# Mutating a nanobody against a bacterial STAS-like domain-containing protein

Target, a bacterial STAS-like domain-containing protein: MLGTRDVATPLRDRVEHALDSSTGAVGVDFCQLLVTQSFMDEFLGVMILRRGPSVLDRVIFRNCNEDVKAAIQLVVAVRTRDYRESVASG

Starting nanobody (both chains are numbered sequentially): QVQLVESGGGLVQAGGSLRLSCAASRRLSDFLYMAWFRQAPGKEREFVAKIFIYDGYTTYGDSVKGRFTISRDKGKNTVYLQMDSLKPEDTAVYYCAARPLILDYSEEGRITYWGQGTQVTVSS

Predicted complex (target, then binder):
């Protein structure tokens, strides 16, 4: 149970708290970070599923290396589709 | 580092159609969404249409809903605005806009890139 969830969840909670506490954009800096797809899905994918893909208008990703960019793009593609399907069926 | 080039504007009679194009200098998958805005003389810039790149979901301004259609062609890095049943009130400069998914912030704090615009004139 430890690992990706233990690292991703507190970071997601901080971002979501910042989003709820203001109306502005929240920056997420990936400088020198190495991340997995699993981390990115727990961090960003869960956020998209909870709030919808429009949350991305307020989340700014900075200093992403190519692996981090690829992880973000994949999670956004997959979880946006999942969100849209869940709303459409409702 | 992102360039958006609009084309397809011009003069058209009321009831006619035009198709605007916006060619991007980057892959469309680099953007969260692309959009069209317009600005008539003496008025504020007005939202026209938006398309989310990853799933193709679209939204429209109330004044154009049912008449305009936004679409994308990822292979050509281009977004289109099909404008049907044009009215004189649609006369404006039409701007393409793109919101990057990831902000490569080294030079500007900008989160939206804009094209230079293309004039659409609808005569009665």
């Amino acid at each position: 149970m430890l690992g990706t969830r233990d690292v991703a969840t507190p970071l997601r909670d901080r971002v979501e708290h910042a989003l709820d506490s203001s109306t502005g954009a929240v920056g997420v800096d990936f400088c020198q970070l190495l991340v997995t797809q699993s981390f990115m899905d727990e961090f960003l994918g869960v956020m998209i599923l909870r709030r919808g893909p429009s949350v991305l208008d307020r989340v700014i990703f900075r200093n992403c290396n190519e692996d981090v960019k690829a992880a973000i793009q994949l999670v956004v593609a997959v979880r946006t589709r999942d969100y849209r399907e869940s709303v459409a069926s409702g | 580092q992102v360039q958006l080039v609009e084309s397809g504007g011009g003069l058209v009679q009321a009831g006619g159609s035009l198709r605007l194009s916006c060619a991007a200098s980057r892959r469309l998958s680099d953007f969260l969404y692309m959009a069209w805005f317009r600005q008539a003389p003496g008025k504020e810039r007005e939202f026209v249409a938006k398309i989310f790149i990853y799933d193709g979901y679209t939204t429209y301004g109330d004044s154009v809903k049912g008449r305009f259609t936004i679409s994308r062609d990822k292979g050509k890095n281009t977004v289109y605005l099909q404008m049907d049943s044009l009215k004189p009130e649609d006369t404006a400069v039409y701007y393409c806009a793109a919101r990057p998914l990831i902000l490569d912030y080294s030079e500007e704090g900008r989160i939206t890139y804009w094209g230079q615009g293309t004039q659409v004139t609808v005569s009665s």

All structures and outcomes here are computed predictions, not experimental measurements.

## L101Q

In the binder's CDR3, L101 rested against I72, Q73 and V76 on a target helix. The L101Q mutant was predicted to bind far more weakly than the starting design. It could not be placed reliably on the target. Glutamine probably brought a polar amide into a largely hydrophobic patch, where burial is costly without hydrogen-bond partners.

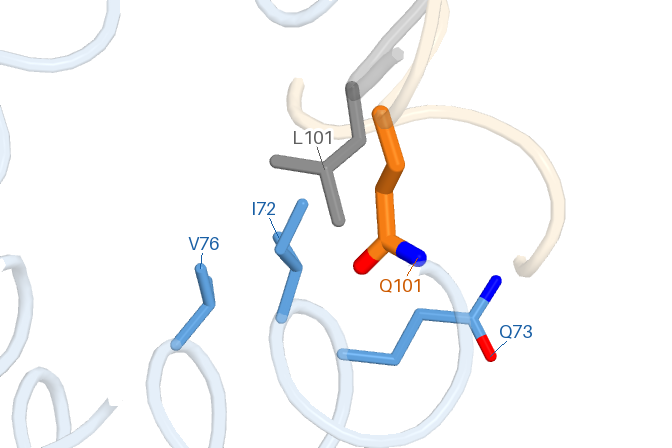
L101Q beside target I72, Q73 and V76, with the old side chain gray, the new one orange and target residues blue. The close-ups each come from a single predicted structure, whose polar contacts are dashed; the text goes by what most predictions agree on, which may be fewer bonds.

## Y54W

The binder's Y54, in CDR2, lay against V76 and A77 further along that helix. With Y54W, predicted affinity fell below that of the starting design. No dependable binding geometry emerged. Tryptophan's larger ring system may have fitted this surface poorly.

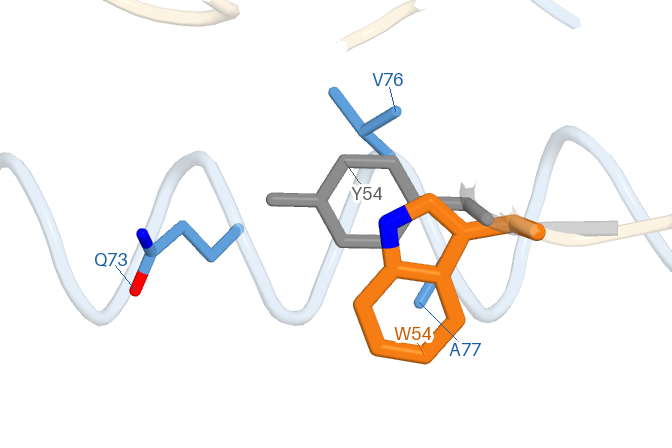
Y54W with target Q73, V76 and A77.

## D55N

Next door, binder D55 touched target T80 and R84 and formed a salt bridge with the arginine. What D55N did to modelled binding, relative to the starting design, was reduce it.

The binder shifted, and N55 lay against target A77, hydrogen-bonding to its backbone. Binder L32 moved from L56 to V76, F52 replaced Y54 against V76, and Y33 gained a hydrogen bond to target D57 while R99 lost its bond to that residue's backbone. Removing the charge may have loosened this edge and allowed a less favorable arrangement.

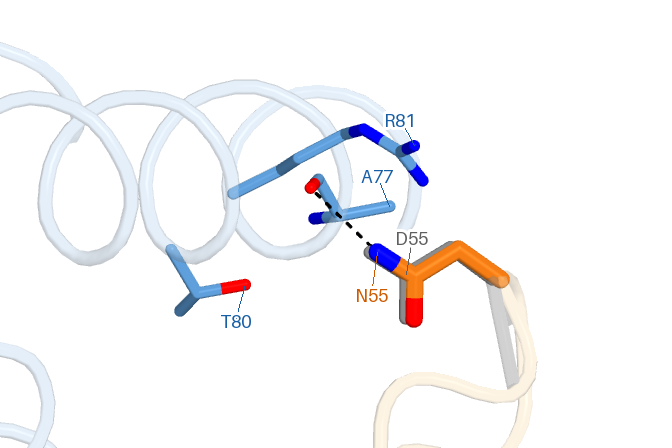
D55N with target A77, T80 and R81, the old binder laid onto the new pose.

## S29D

In CDR1, binder S29 only grazed target Q73. When S29D was introduced, predicted binding held steady. Aspartate also just brushed Q73, so its charge apparently found little to do. The starting design remained the best design so far.

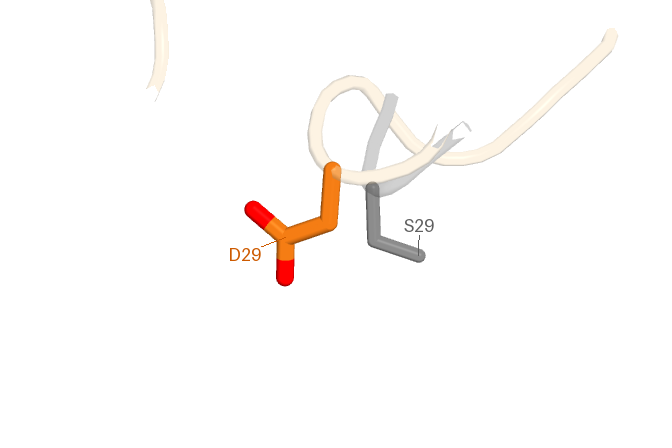
S29D, with no target residue close enough to be drawn.

## I102V

The binder's I102, in CDR3, nestled among target F61, C64, K69 and I72. I102V left the modelled hold on the target tighter. Valine kept the contacts with C64 and K69, and binder I111 gained one with target I60. Valine is hydrophobic and branched like isoleucine but a carbon smaller, which may have let the loop settle more comfortably. The mutation was carried forward.

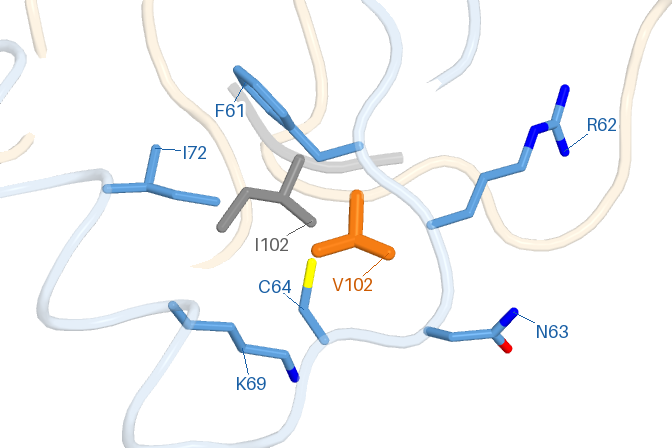
I102V with target F61, R62, N63, C64, K69 and I72.

## F52G

In the design now carrying V102, the CDR2 residue F52 leaned on target V76. The F52G mutant was predicted to bind more strongly than that design. Glycine made no lasting target contact; binder Y33 came to rest on target D57, and binder Y57 lost touch with R84. Removing the ring perhaps gave neighboring side chains room, although the contacts do not establish this. F52G joined I102V in the best design so far.

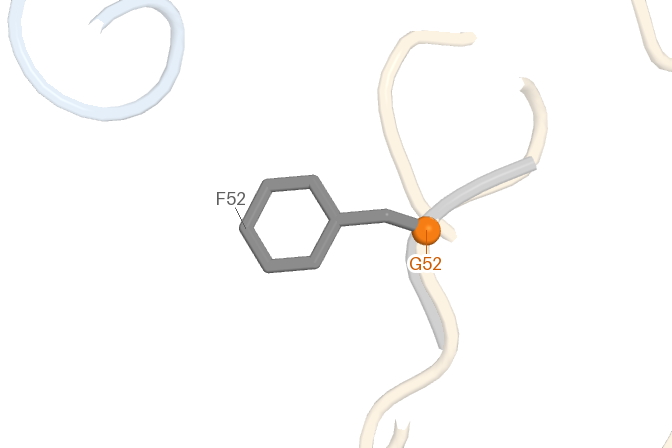
F52G, the old binder laid onto the new pose, with no target residue close enough to be drawn.

## K50G and Y54H

Both positions lie in CDR2: binder K50 formed a salt bridge with target D57, and Y54 covered V76, A77 and T80. With K50G and Y54H together, predicted affinity fell far below that of the best design so far. The mutant had no trustworthy placement on the target. Glycine removed a positive charge and histidine offered a smaller, more polar ring, so either or both could have been responsible.

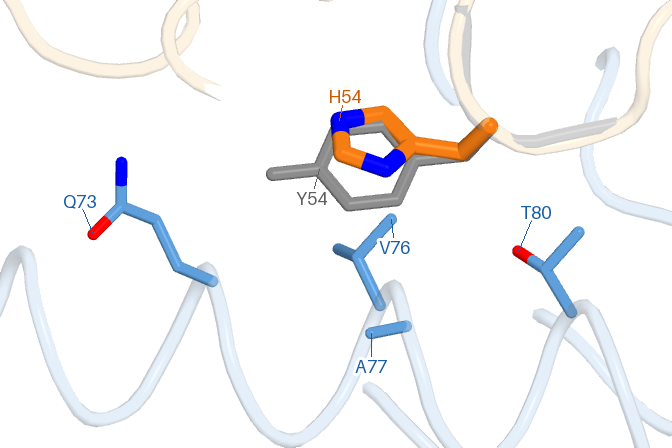
Y54H with target Q73, V76, A77 and T80, the mutant laid onto the earlier design's pose.

## T112I

Binder T112, at the end of CDR3, had no persistent contact with the target. What T112I did to predicted binding was essentially nothing. Isoleucine made no stable contact either, so its extra hydrophobic surface presumably went unused. The mutation was not kept.

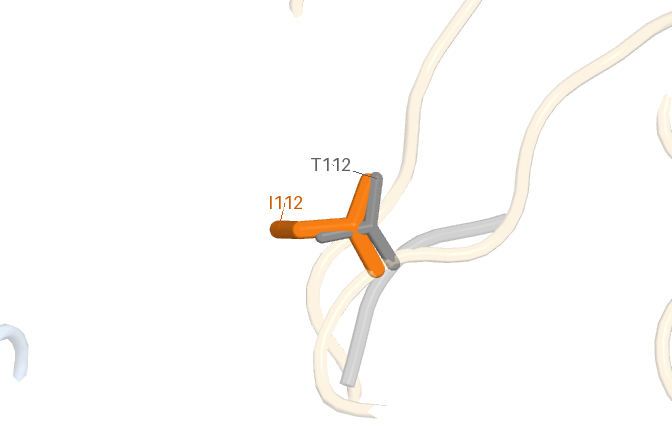
T112I, with no target residue close enough to be drawn.

## R99F

From CDR3, binder R99 hydrogen-bonded to the backbone of target L56, D57 and V59. When R99F was introduced into the best design so far, modelled binding declined sharply.

Phenylalanine found no lasting partner. Binder Y33 and K50 both lost their contacts with target D57, although L101 gained one with V76. Arginine can donate hydrogen bonds to several backbone carbonyls at once, whereas a phenyl ring cannot, so the mutation probably removed an anchor that also positioned nearby residues.

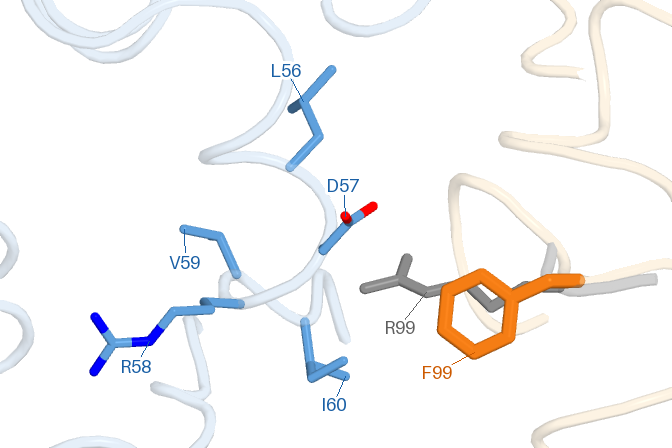
R99F with target L56, D57, R58, V59 and I60.

## R26L and P100L

Binder R26, in CDR1, sat near the likewise positive target K69, while P100 in CDR3 had no regular target contact. Together, R26L and P100L left the predicted hold tighter than in the best design so far.

Neither leucine engaged the target consistently. Binder D55 regained its packing and salt bridge with target R84, but R27 now approached K69, so a like-charge pairing remained. Removing R26 may have eased repulsion, or replacing proline may have relaxed CDR3; the effects could not be separated. Both mutations were carried forward with I102V and F52G.

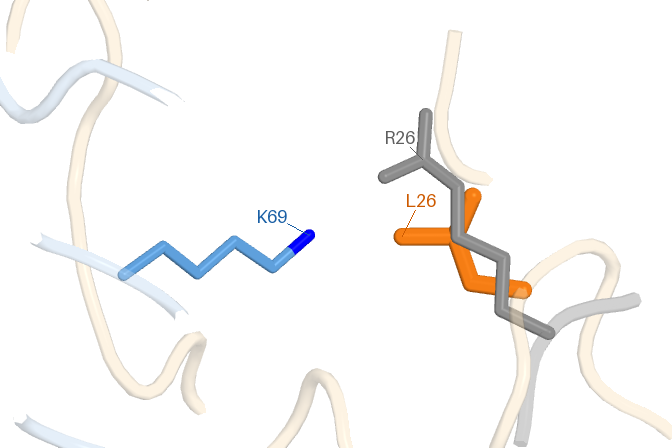
R26L with target K69.

## S29T

By now, binder S29 made a backbone hydrogen bond with target Q73. The S29T mutant was predicted to bind on par with the best design so far. Threonine preserved the bond, as one might expect of an interaction involving the main chain. As with S29D, side-chain identity seemed to matter little, and serine stayed.

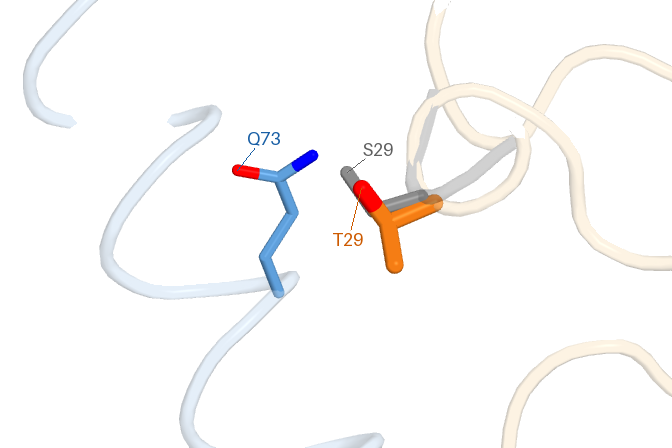
S29T with target Q73.

## D55M and Y57R

In CDR2, binder D55 lay against target T80 and was salt-bridged to R84, which binder Y57 also touched. With D55M and Y57R, predicted affinity dropped far below that of the best design so far.

The binder adopted a different pose, with M55 on target Y83 and R57 on V87. The pair removed a negative charge and added a positive one near R84, which plausibly disfavored the original arrangement. Neither mutation could be blamed alone.

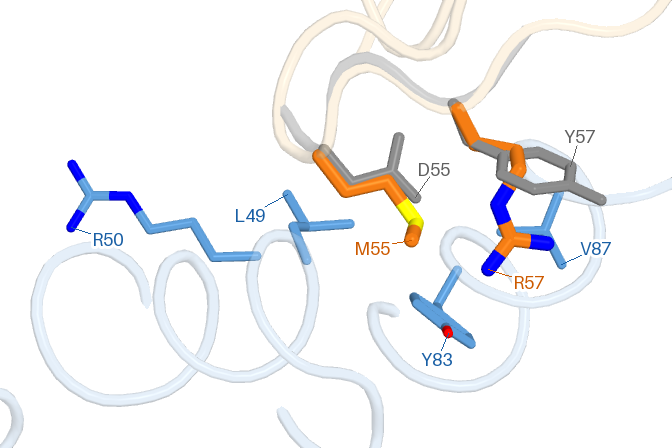
D55M and Y57R with target L49, R50, Y83 and V87, the old binder laid onto the new pose.

## D30E

The binder's D30, in CDR1, formed a salt bridge with target K69 and a hydrogen bond with Q73. D30E made essentially no difference to modelled binding. The longer glutamate kept the salt bridge but not the hydrogen bond, and binder R27 was no longer close to K69. Retaining the charge may have been enough, or the small changes may have cancelled. Aspartate stayed.

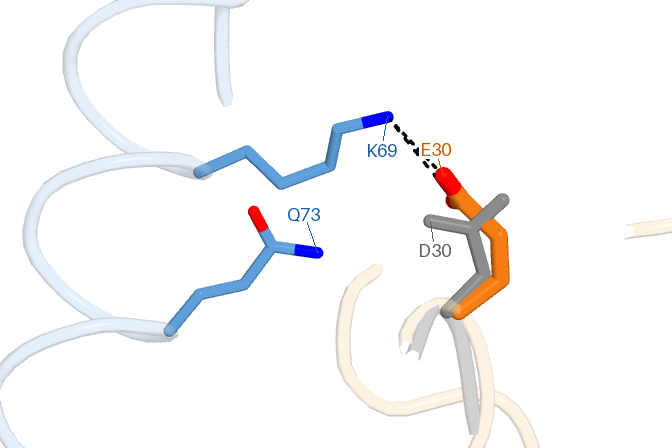
D30E with target K69 and Q73.

## Y54F

In the best design so far, binder Y54 still rested on target V76 and A77. When Y54F was introduced, predicted binding declined steeply.

Phenylalanine touched the same residues, but other contacts changed. Binder D30 lost its salt bridge with K69, V102 left I72, and L103 lost its backbone hydrogen bond with N63. Binder D104 instead lay against N63 and hydrogen-bonded to the backbone of N63 and C64. The local contacts do not explain why removing a hydroxyl cost so much. Taken with Y54W, the result suggested a preference for tyrosine specifically.

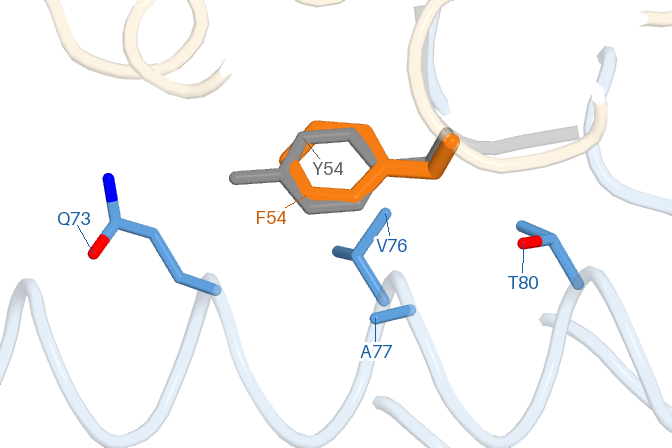
Y54F with target Q73, V76, A77 and T80.

## Y33W and Y57M

Binder Y33, in CDR1, lay against target D57, and binder Y57, in CDR2, against target R84. Y33W and Y57M together left the predicted hold about as it was.

Tryptophan only skimmed D57, methionine made no sustained contact, and binder D55 lost its packing and salt bridge with R84. These contacts therefore seemed dispensable here, a caution against attributing the earlier D55 results to the salt bridge alone. Neither mutation was kept.

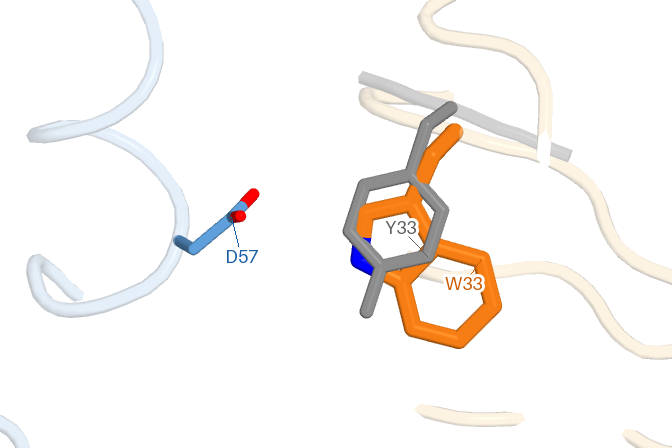
Y33W with target D57.

## L32W and Y33W

In CDR1, binder L32 touched target L56, and Y33 touched target D57. The mutant carrying L32W and Y33W was predicted to bind about as well as the best design so far.

W32 spread across target P53, L56, V76 and T80 and hydrogen-bonded to D57, while W33 again only skimmed D57. The broader contact brought no net gain, perhaps because fitting the bulky rings had an offsetting cost. The pair was not kept.

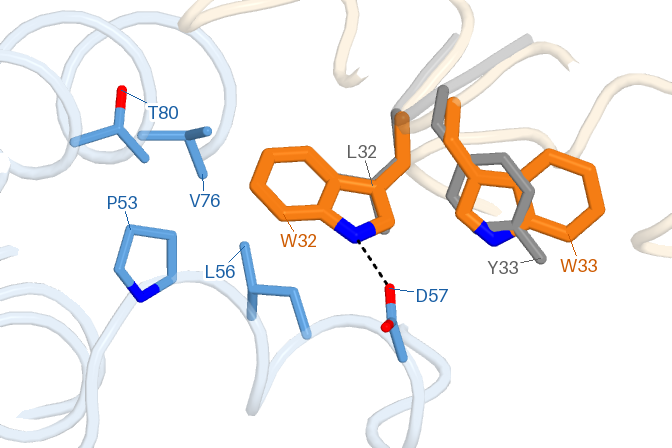
L32W and Y33W with target P53, L56, D57, V76 and T80.

## The final design

The best design overall carried R26L, F52G, P100L and I102V. It was predicted to bind far more strongly than the starting design, with a confidently modelled interface.

Final sequence: QVQLVESGGGLVQAGGSLRLSCAASLRLSDFLYMAWFRQAPGKEREFVAKIGIYDGYTTYGDSVKGRFTISRDKGKNTVYLQMDSLKPEDTAVYYCAARLLVLDYSEEGRITYWGQGTQVTVSS

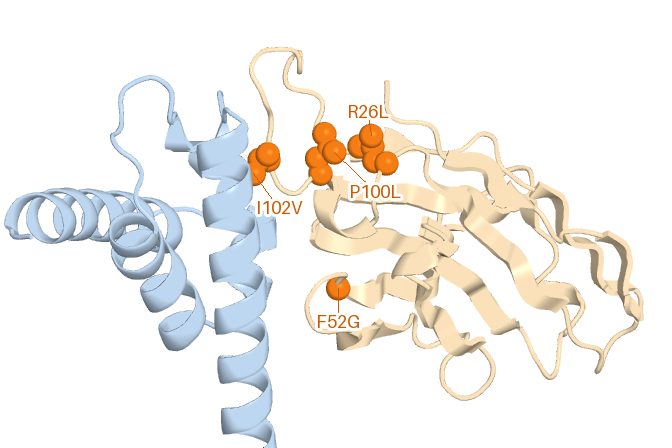
The final complex, target pale blue and binder pale orange, with side chains that differ from the start as orange spheres.

## What this target wants from a binder

The predictions favored an interface built around CDR3: arginine at binder position 99 to hydrogen-bond with the backbone of target L56, D57 and V59; leucine at 101 against I72 and Q73; and a compact valine at 102 among F61, C64, K69 and I72. Binder L103 paired its backbone with target F61, N63 and C64, while Y105 touched N63 and N65 and I111 touched I60, though these positions were never varied.

Around that core, the models favored tyrosine at binder position 54 against V76 and A77, aspartate at 55 near R84, and glycine over phenylalanine at 52. Either acidic residue served at 30, opposite target K69. Binder K50 complemented target D57 but was never tested alone, and the leucines at 26 and 100 were supported only as a pair.

The predictions argued against a polar amide at 101, a phenyl ring at 99, other aromatics at 54, and neutralizing 55, especially alongside a positive charge at 57. The changes tried at binder positions 29, 32, 33 and 112 were tolerated but offered no predicted gain, even when they enlarged the contact surface.